# A minibinder against a Sphingopyxis RraB domain protein

## The starting interface

The starting design is an 80-residue minibinder that lies across a helix and several strands of its target, a regulator of ribonuclease activity B (RraB) domain-containing protein from Sphingopyxis.

Target: MLSIIAAAGILSMSLNQVPIAAERLAKEEMSDAEIVSALRDAGDVPNTVRTVSVYFAGEDGPINRLKGDAISLGWRLADVSDANGTLYLWLEREQSTTPEDLARLRQDTLRMEAHYKVKYDGWETSVEAANY

Starting binder: RIRIEIEELPPGDVRQINILDEDGNLLSKPIVYRSDRPPDERIEVFDADDPEDMERLRRYTRRGGPLFERIERLIAELRR

This is the structural model for those sequences.
């Protein structure tokens, strides 16, 4: 279920009412904890805003519908590629790696997965250490 | 000469991608991601100028996936 929010003359969409299966959310939370551990061990500063990239895979119709809505959902389109009949969609946004921002990332991406009937294929980001 | 190094970060399936010069200096910020592919070795090294290595990298990062394209874009940017 999509909602339209008008703020400062900008139309956006929200998937806040889209349900996520508890098992799917718990699985992704466990996966995210491993990435976070690696980031912290590499010296990542949690509060630093950086580009986070997320990946979806699916059939042409579903992926193109998500692609068409991506900006309204708050994402930049980075690329679309085709591999053996599967489309891969690469979206980006600016955020931190704090637990709060990652929890929001998890909710947003899994809602996109459920609503558009695509497969969320994880996220990646750069290590943002203080000495960079 | 640019090298790509993909390092397994224990414990688990997390990988770190380092892009390095000949002297081992980082040319970009490391990238961290989770892989569903079992590693053949703890560290895999790829020569960015060797087509055979780049094809091996493509297979290592899951053929046709956006991660390989991101690495290619970083290398192209560094060569500019």

Binder Pro30 and Val32 form backbone hydrogen bonds with target Val127 and Thr125, while binder Val14 and Arg34 meet the target helix around Glu34 and Ile35. The binder's helix 2 rests on target Tyr55, Tyr88, Trp90 and Glu124. All structures here are predicted, and every binding outcome is computed from them rather than measured.

## Helix 2 and the binder's strands

Trial 1 swaps arginine 70 to tyrosine. The arginine, in helix 2, packs on target Trp90 and forms a salt bridge with target Glu124. Predicted affinity is compromised. Tyrosine keeps the Trp90 contact but loses Glu124, probably for want of a positive charge. Binder Gly64 also loses its backbone hydrogen bond to target Ser81.

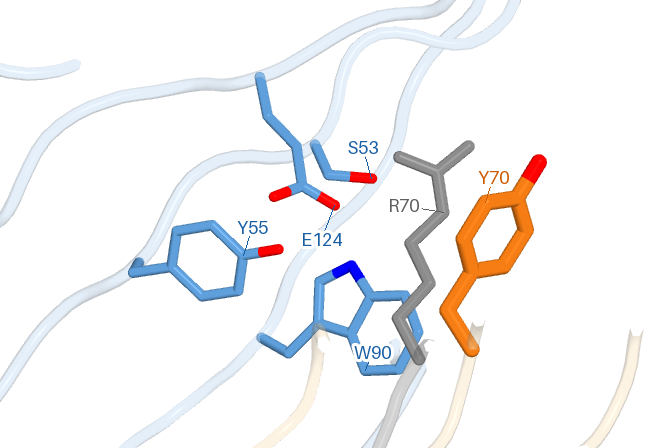
Arginine 70 to tyrosine beside target Trp90 and Glu124, with the old side chain gray, the new one orange and target residues blue. In every panel, a dashed line is a polar contact in that particular model; the text follows the consensus of the predictions, so the two can differ.

Trial 2 changes the same residue, arginine 70 to threonine. The binder is expected to bind less tightly. Threonine makes no lasting contact, apparently too short to reach target Trp90 or Glu124, and the binder's Gly64 hydrogen bond is again lost.

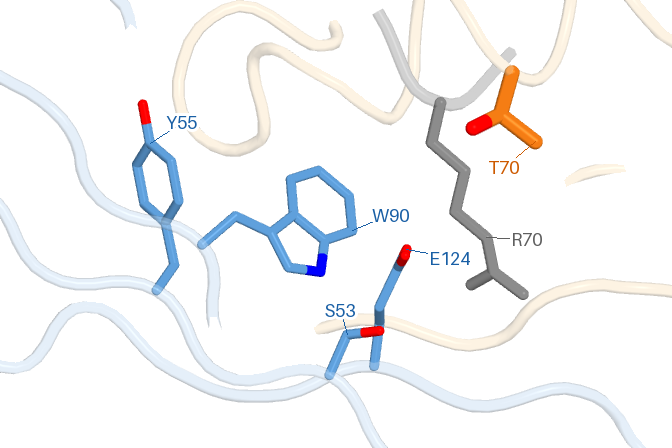
Arginine 70 to threonine, with target Trp90 and Glu124.

Trial 3 swaps valine 14 to methionine in strand 2, where valine packs on target Glu34, Ile35 and Ala38. For predicted binding, this is detrimental. Methionine loses Glu34, and contacts shift elsewhere, with binder Arg34 leaving target Ile35. The longer side chain may disturb the fit against the helix.

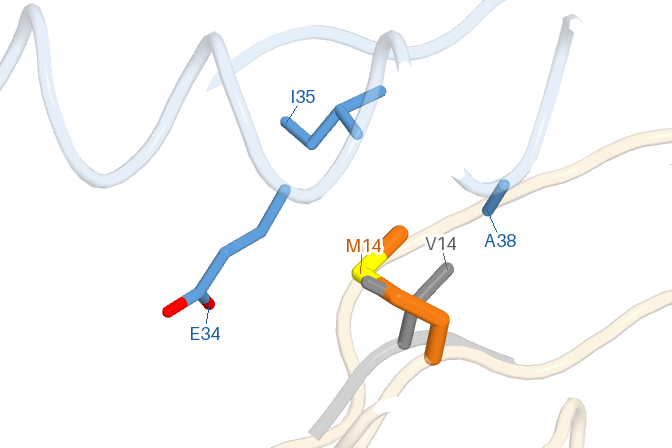
Valine 14 to methionine, with target Glu34, Ile35 and Ala38.

Trial 4 combines isoleucine 31 to valine with glutamate 69 to aspartate. The isoleucine, in strand 3, packs on target Glu124, and the glutamate, in helix 2, sits near the like charge of target Asp79. Modelled affinity is essentially unaltered. Both relationships persist, as seems reasonable for swaps that shorten side chains without changing their character.

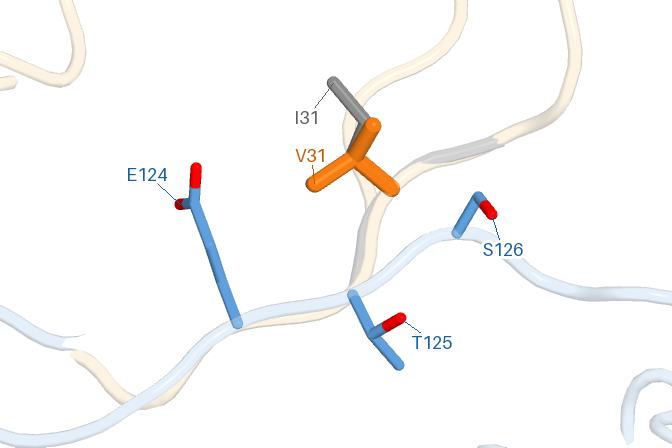
Isoleucine 31 to valine, with target Glu124, Thr125 and Ser126.

Trial 5 swaps arginine 70 to lysine, at the contact with target Trp90 and Glu124. The binder is predicted to bind more tightly, and this design becomes the current lead. Lysine preserves both the packing and the salt bridge, suggesting that a long, positive side chain suits the site. The contacts do not explain its advantage over arginine, since some others disappear, including the binder's Gly64 hydrogen bond.

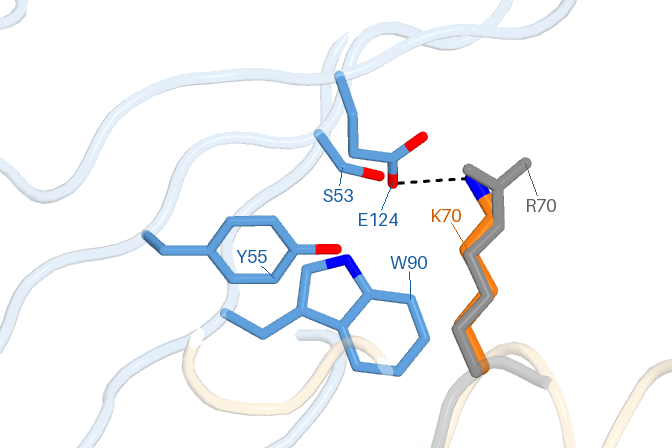
Arginine 70 to lysine, with target Trp90 and Glu124.

## The binder's loops and helix 2

Trial 6 pairs two loop swaps, glycine 12 to alanine and proline 30 to alanine. The glycine grazes target Glu34, while the proline packs on target Val127 and Tyr132. The pair is computed to be detrimental to binding. Binder Ala12 now packs on Glu34, and binder Ala30 keeps only the backbone hydrogen bond to Val127. Losing the proline ring's packing is a plausible cause, but neither swap is tested alone.

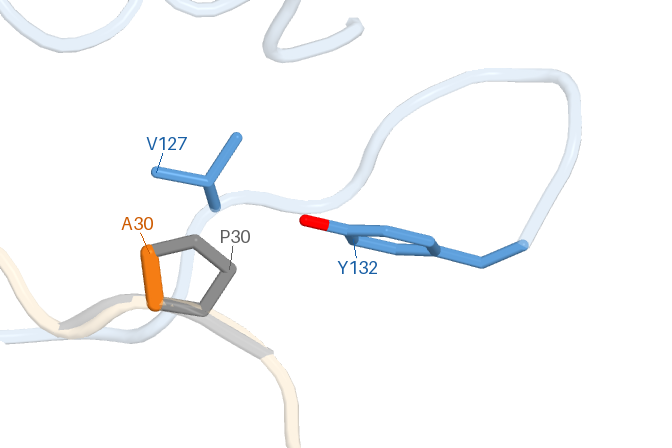
Proline 30 to alanine, with target Val127 and Tyr132.

Trial 7 swaps lysine 70 to glycine, where lysine engages target Trp90 and Glu124. Predicted affinity falls. Glycine only brushes Trp90 and cannot form the salt bridge, and its flexibility may also weaken the helix.

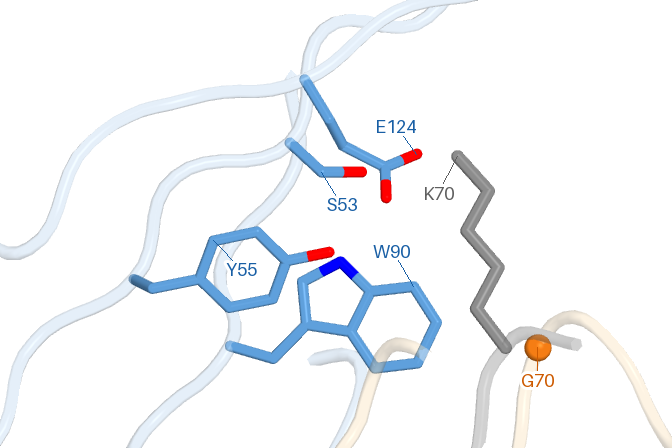
Lysine 70 to glycine, with target Trp90 and Glu124.

Trial 8 swaps arginine 62 to lysine, at a loop position that only skims target Asn84 in the current lead. The binder is expected to bind about as tightly as before. Lysine finds no stable partner, although binder Arg73 gains a salt bridge with target Asp79. There was probably little to lose at position 62.

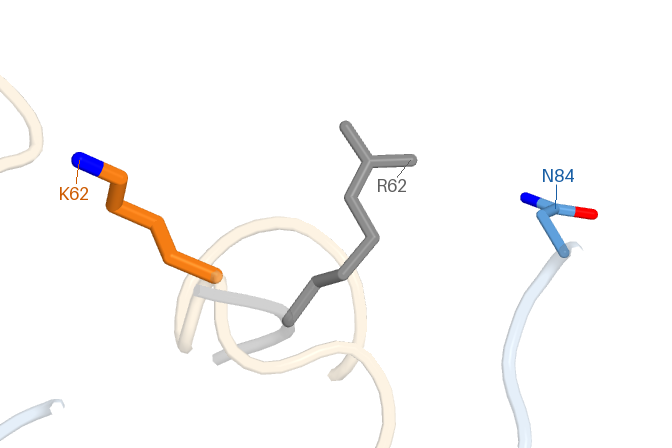
Arginine 62 to lysine, with target Asn84.

Trial 9 swaps arginine 73 to glutamate in helix 2, where arginine lightly touches target Ala78, Asp79 and Trp90. For modelled binding, the swap is detrimental. Glutamate makes no persistent contact, and reversing the charge near Asp79 probably turns attraction into repulsion.

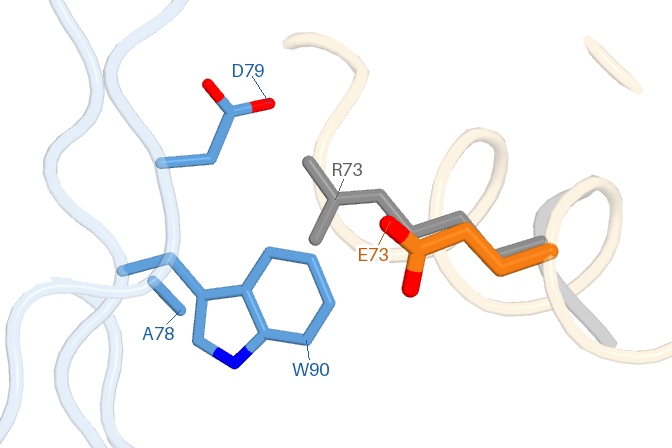
Arginine 73 to glutamate, with target Ala78, Asp79 and Trp90.

## Along the target helix

Trial 10 combines proline 11 to glutamine with valine 32 to isoleucine. The proline, in a loop, has no regular target contact, while the valine, in strand 3, packs on target Leu39. Predicted affinity improves, and both swaps enter the current lead. Glutamine lies against target Glu34, Ser37 and Ala38 and hydrogen-bonds to Ser37 and Asp41. Isoleucine keeps the backbone bond to target Thr125 and extends its packing to Ala38 and Val127. This trial alone cannot apportion the gain.

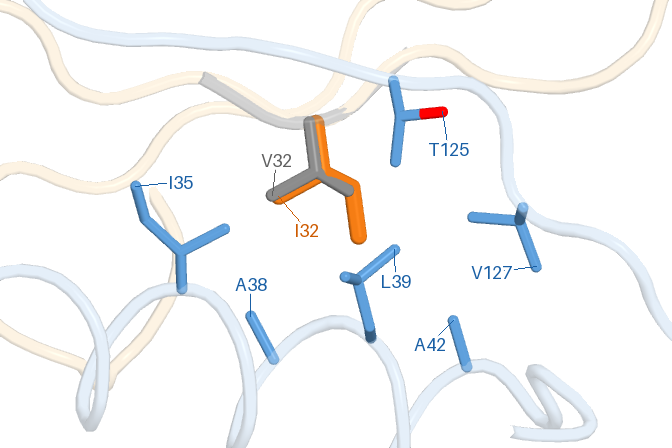
Valine 32 to isoleucine, with target Ala38, Leu39, Thr125 and Val127.

Trial 11 swaps glutamine 11 to leucine, at the residue hydrogen-bonded to target Ser37 and Asp41. The binder is predicted to bind less tightly. Leucine touches only target Glu34. The missing hydrogen bonds need not be the cause, as a large, greasy side chain may simply sit poorly beside this polar surface.

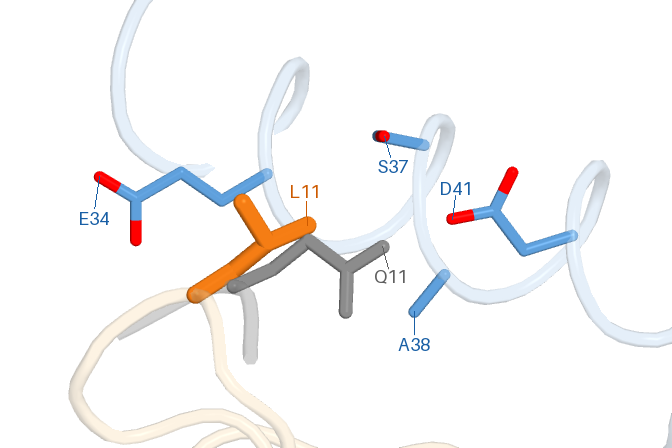
Glutamine 11 to leucine, with target Glu34, Ser37, Ala38 and Asp41.

## Around helix 2 and target Trp90

Trial 12 swaps glutamate 72 to arginine, at a helix 2 position with no sustained target contact. For computed binding, this is beneficial, and the swap joins the current lead. Arginine makes no steady contact either, but binder Glu69 now packs on target Trp90 and no longer lies close to Asp79. The effect is presumably indirect, perhaps through a better charge balance near an acidic surface.

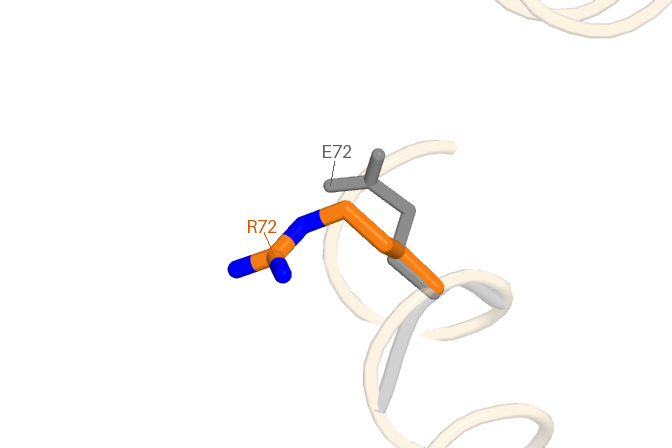
Glutamate 72 to arginine, with no target residue near enough to draw.

Trial 13 swaps proline 66 to leucine in helix 2. In the current lead, the proline packs only on target Tyr55. Modelled affinity improves, and the swap is carried forward. Leucine contacts target Tyr55, Asp79, Val80, Ser81, Tyr88, Leu89 and Trp90, and probably fills an aromatic-lined patch that proline leaves partly empty. Binder Arg63 also gains contacts with target Tyr55 and Asp121, while binder Glu69 leaves Trp90.

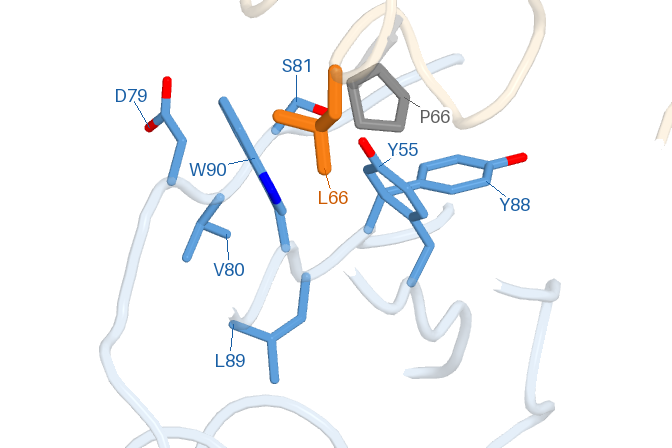
Proline 66 to leucine, with target Tyr55, Val80, Tyr88 and Trp90.

Trial 14 swaps glycine 64 to phenylalanine. In the current lead, this loop glycine again has its backbone hydrogen bond to target Ser81. The binder is expected to bind less tightly. Phenylalanine loses the bond and finds no replacement, possibly because the loop needs glycine's small size or backbone freedom.

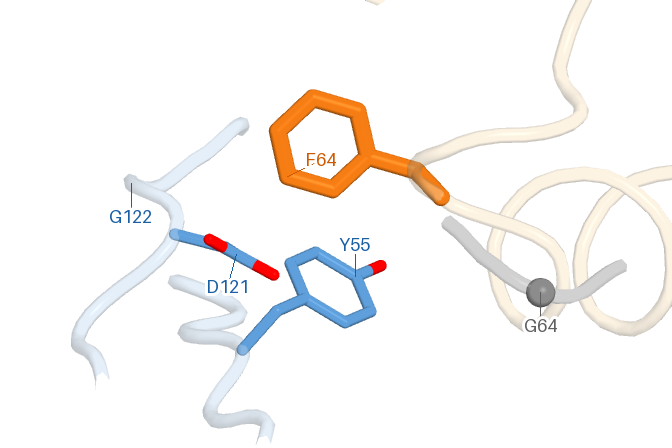
Glycine 64 to phenylalanine, with the old binder overlaid on the new pose near target Tyr55, Asp121 and Gly122.

## Side chains across the interface

Trial 15 returns glutamine 11 to proline, at the contact with target Glu34, Ser37, Ala38 and Asp41. For predicted binding, this is roughly neutral. Proline touches only Glu34, so glutamine's hydrogen bonds appear dispensable and cannot by themselves explain the leucine result. This points to binder Ile32 as the likelier source of the gain in trial 10. The current lead keeps glutamine.

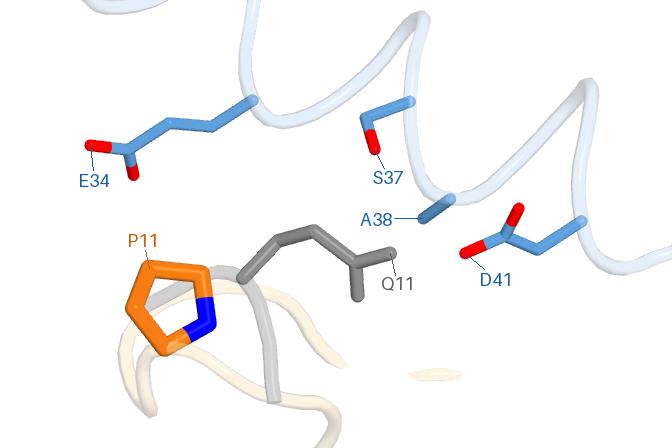
Glutamine 11 to proline, with target Glu34, Ser37, Ala38 and Asp41.

Trial 16 swaps leucine 66 to isoleucine, on the patch around target Tyr55, Tyr88 and Trp90. Computed affinity is compromised. Isoleucine loses target Ser81, Tyr88 and Leu89, and binder Leu67 leaves target Glu124. The two side chains are the same size, so branching nearer the backbone probably gives a poorer fit.

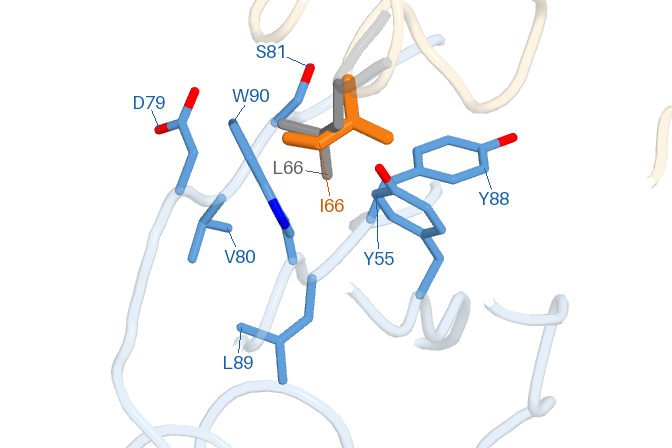
Leucine 66 to isoleucine, with target Tyr55, Ser81, Tyr88, Leu89 and Trp90.

Trial 17 swaps isoleucine 32 to tyrosine, where isoleucine packs on target Ala38, Leu39 and Val127. The binder is predicted to bind about as tightly as the current lead, which stands. Tyrosine retains that packing and the backbone bond to target Thr125, suggesting room for a larger side chain.

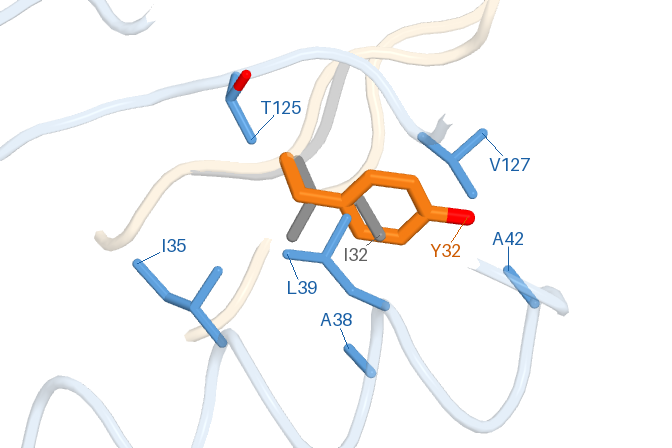
Isoleucine 32 to tyrosine, with target Ala38, Leu39, Thr125 and Val127.

Trial 18 swaps isoleucine 31 to asparagine, at the residue resting on target Glu124. For modelled binding, the swap is about neutral, and it is not kept. Asparagine hydrogen-bonds to Glu124 and packs on target Thr125 and Ser126, so polar contact seems to serve as well as nonpolar packing here.

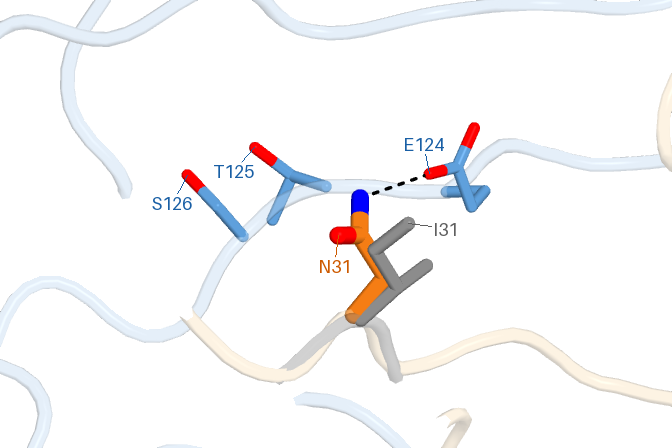
Isoleucine 31 to asparagine, with target Glu124, Thr125 and Ser126.

Trial 19 swaps lysine 29 to serine. This loop lysine packs on target Ser126, Glu128 and Tyr132 and forms a salt bridge with Glu128. Predicted affinity is largely unaltered, and lysine stays. Serine instead hydrogen-bonds to the backbone of target Val127, which may offset the lost contacts.

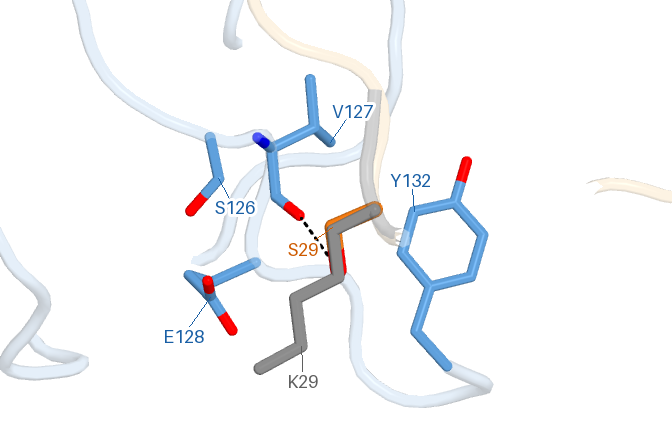
Lysine 29 to serine, with target Ser126, Val127, Glu128 and Tyr132.

## The resulting interface

The best design comes from trial 13 and differs from the start at Gln11, Ile32, Leu66, Lys70 and Arg72. Its modelled interface is confident, and it is predicted to bind far better than the starting design.

Final binder: RIRIEIEELPQGDVRQINILDEDGNLLSKPIIYRSDRPPDERIEVFDADDPEDMERLRRYTRRGGLLFEKIRRLIAELRR

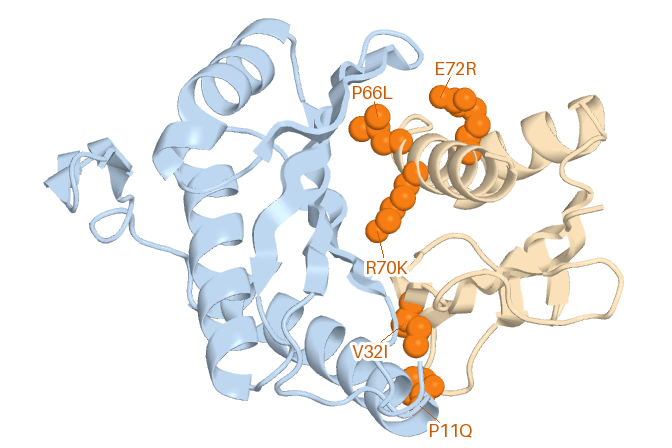
The final complex, with the target pale blue, the binder pale orange and side chains that differ from the start as orange spheres.

The predictions favor leucine at binder position 66, against target Tyr55, Tyr88 and Trp90, and a long, positive side chain at 70, preferably lysine, reaching target Trp90 and Glu124. They also favor arginine over glutamate at 72 and 73, which fits this acidic surface. Along the target's edge, the favored designs keep the backbone bonds to Thr125 and Val127, with isoleucine or tyrosine at binder position 32 packing on target Ala38 and Leu39. Binder positions 29, 31 and 62 tolerate the swaps tried, and 11 accepts glutamine or proline.

The predictions disfavor short or uncharged residues at binder position 70, isoleucine or proline at 66, phenylalanine in place of Gly64, methionine at 14, leucine at 11, and the paired alanines at 12 and 30.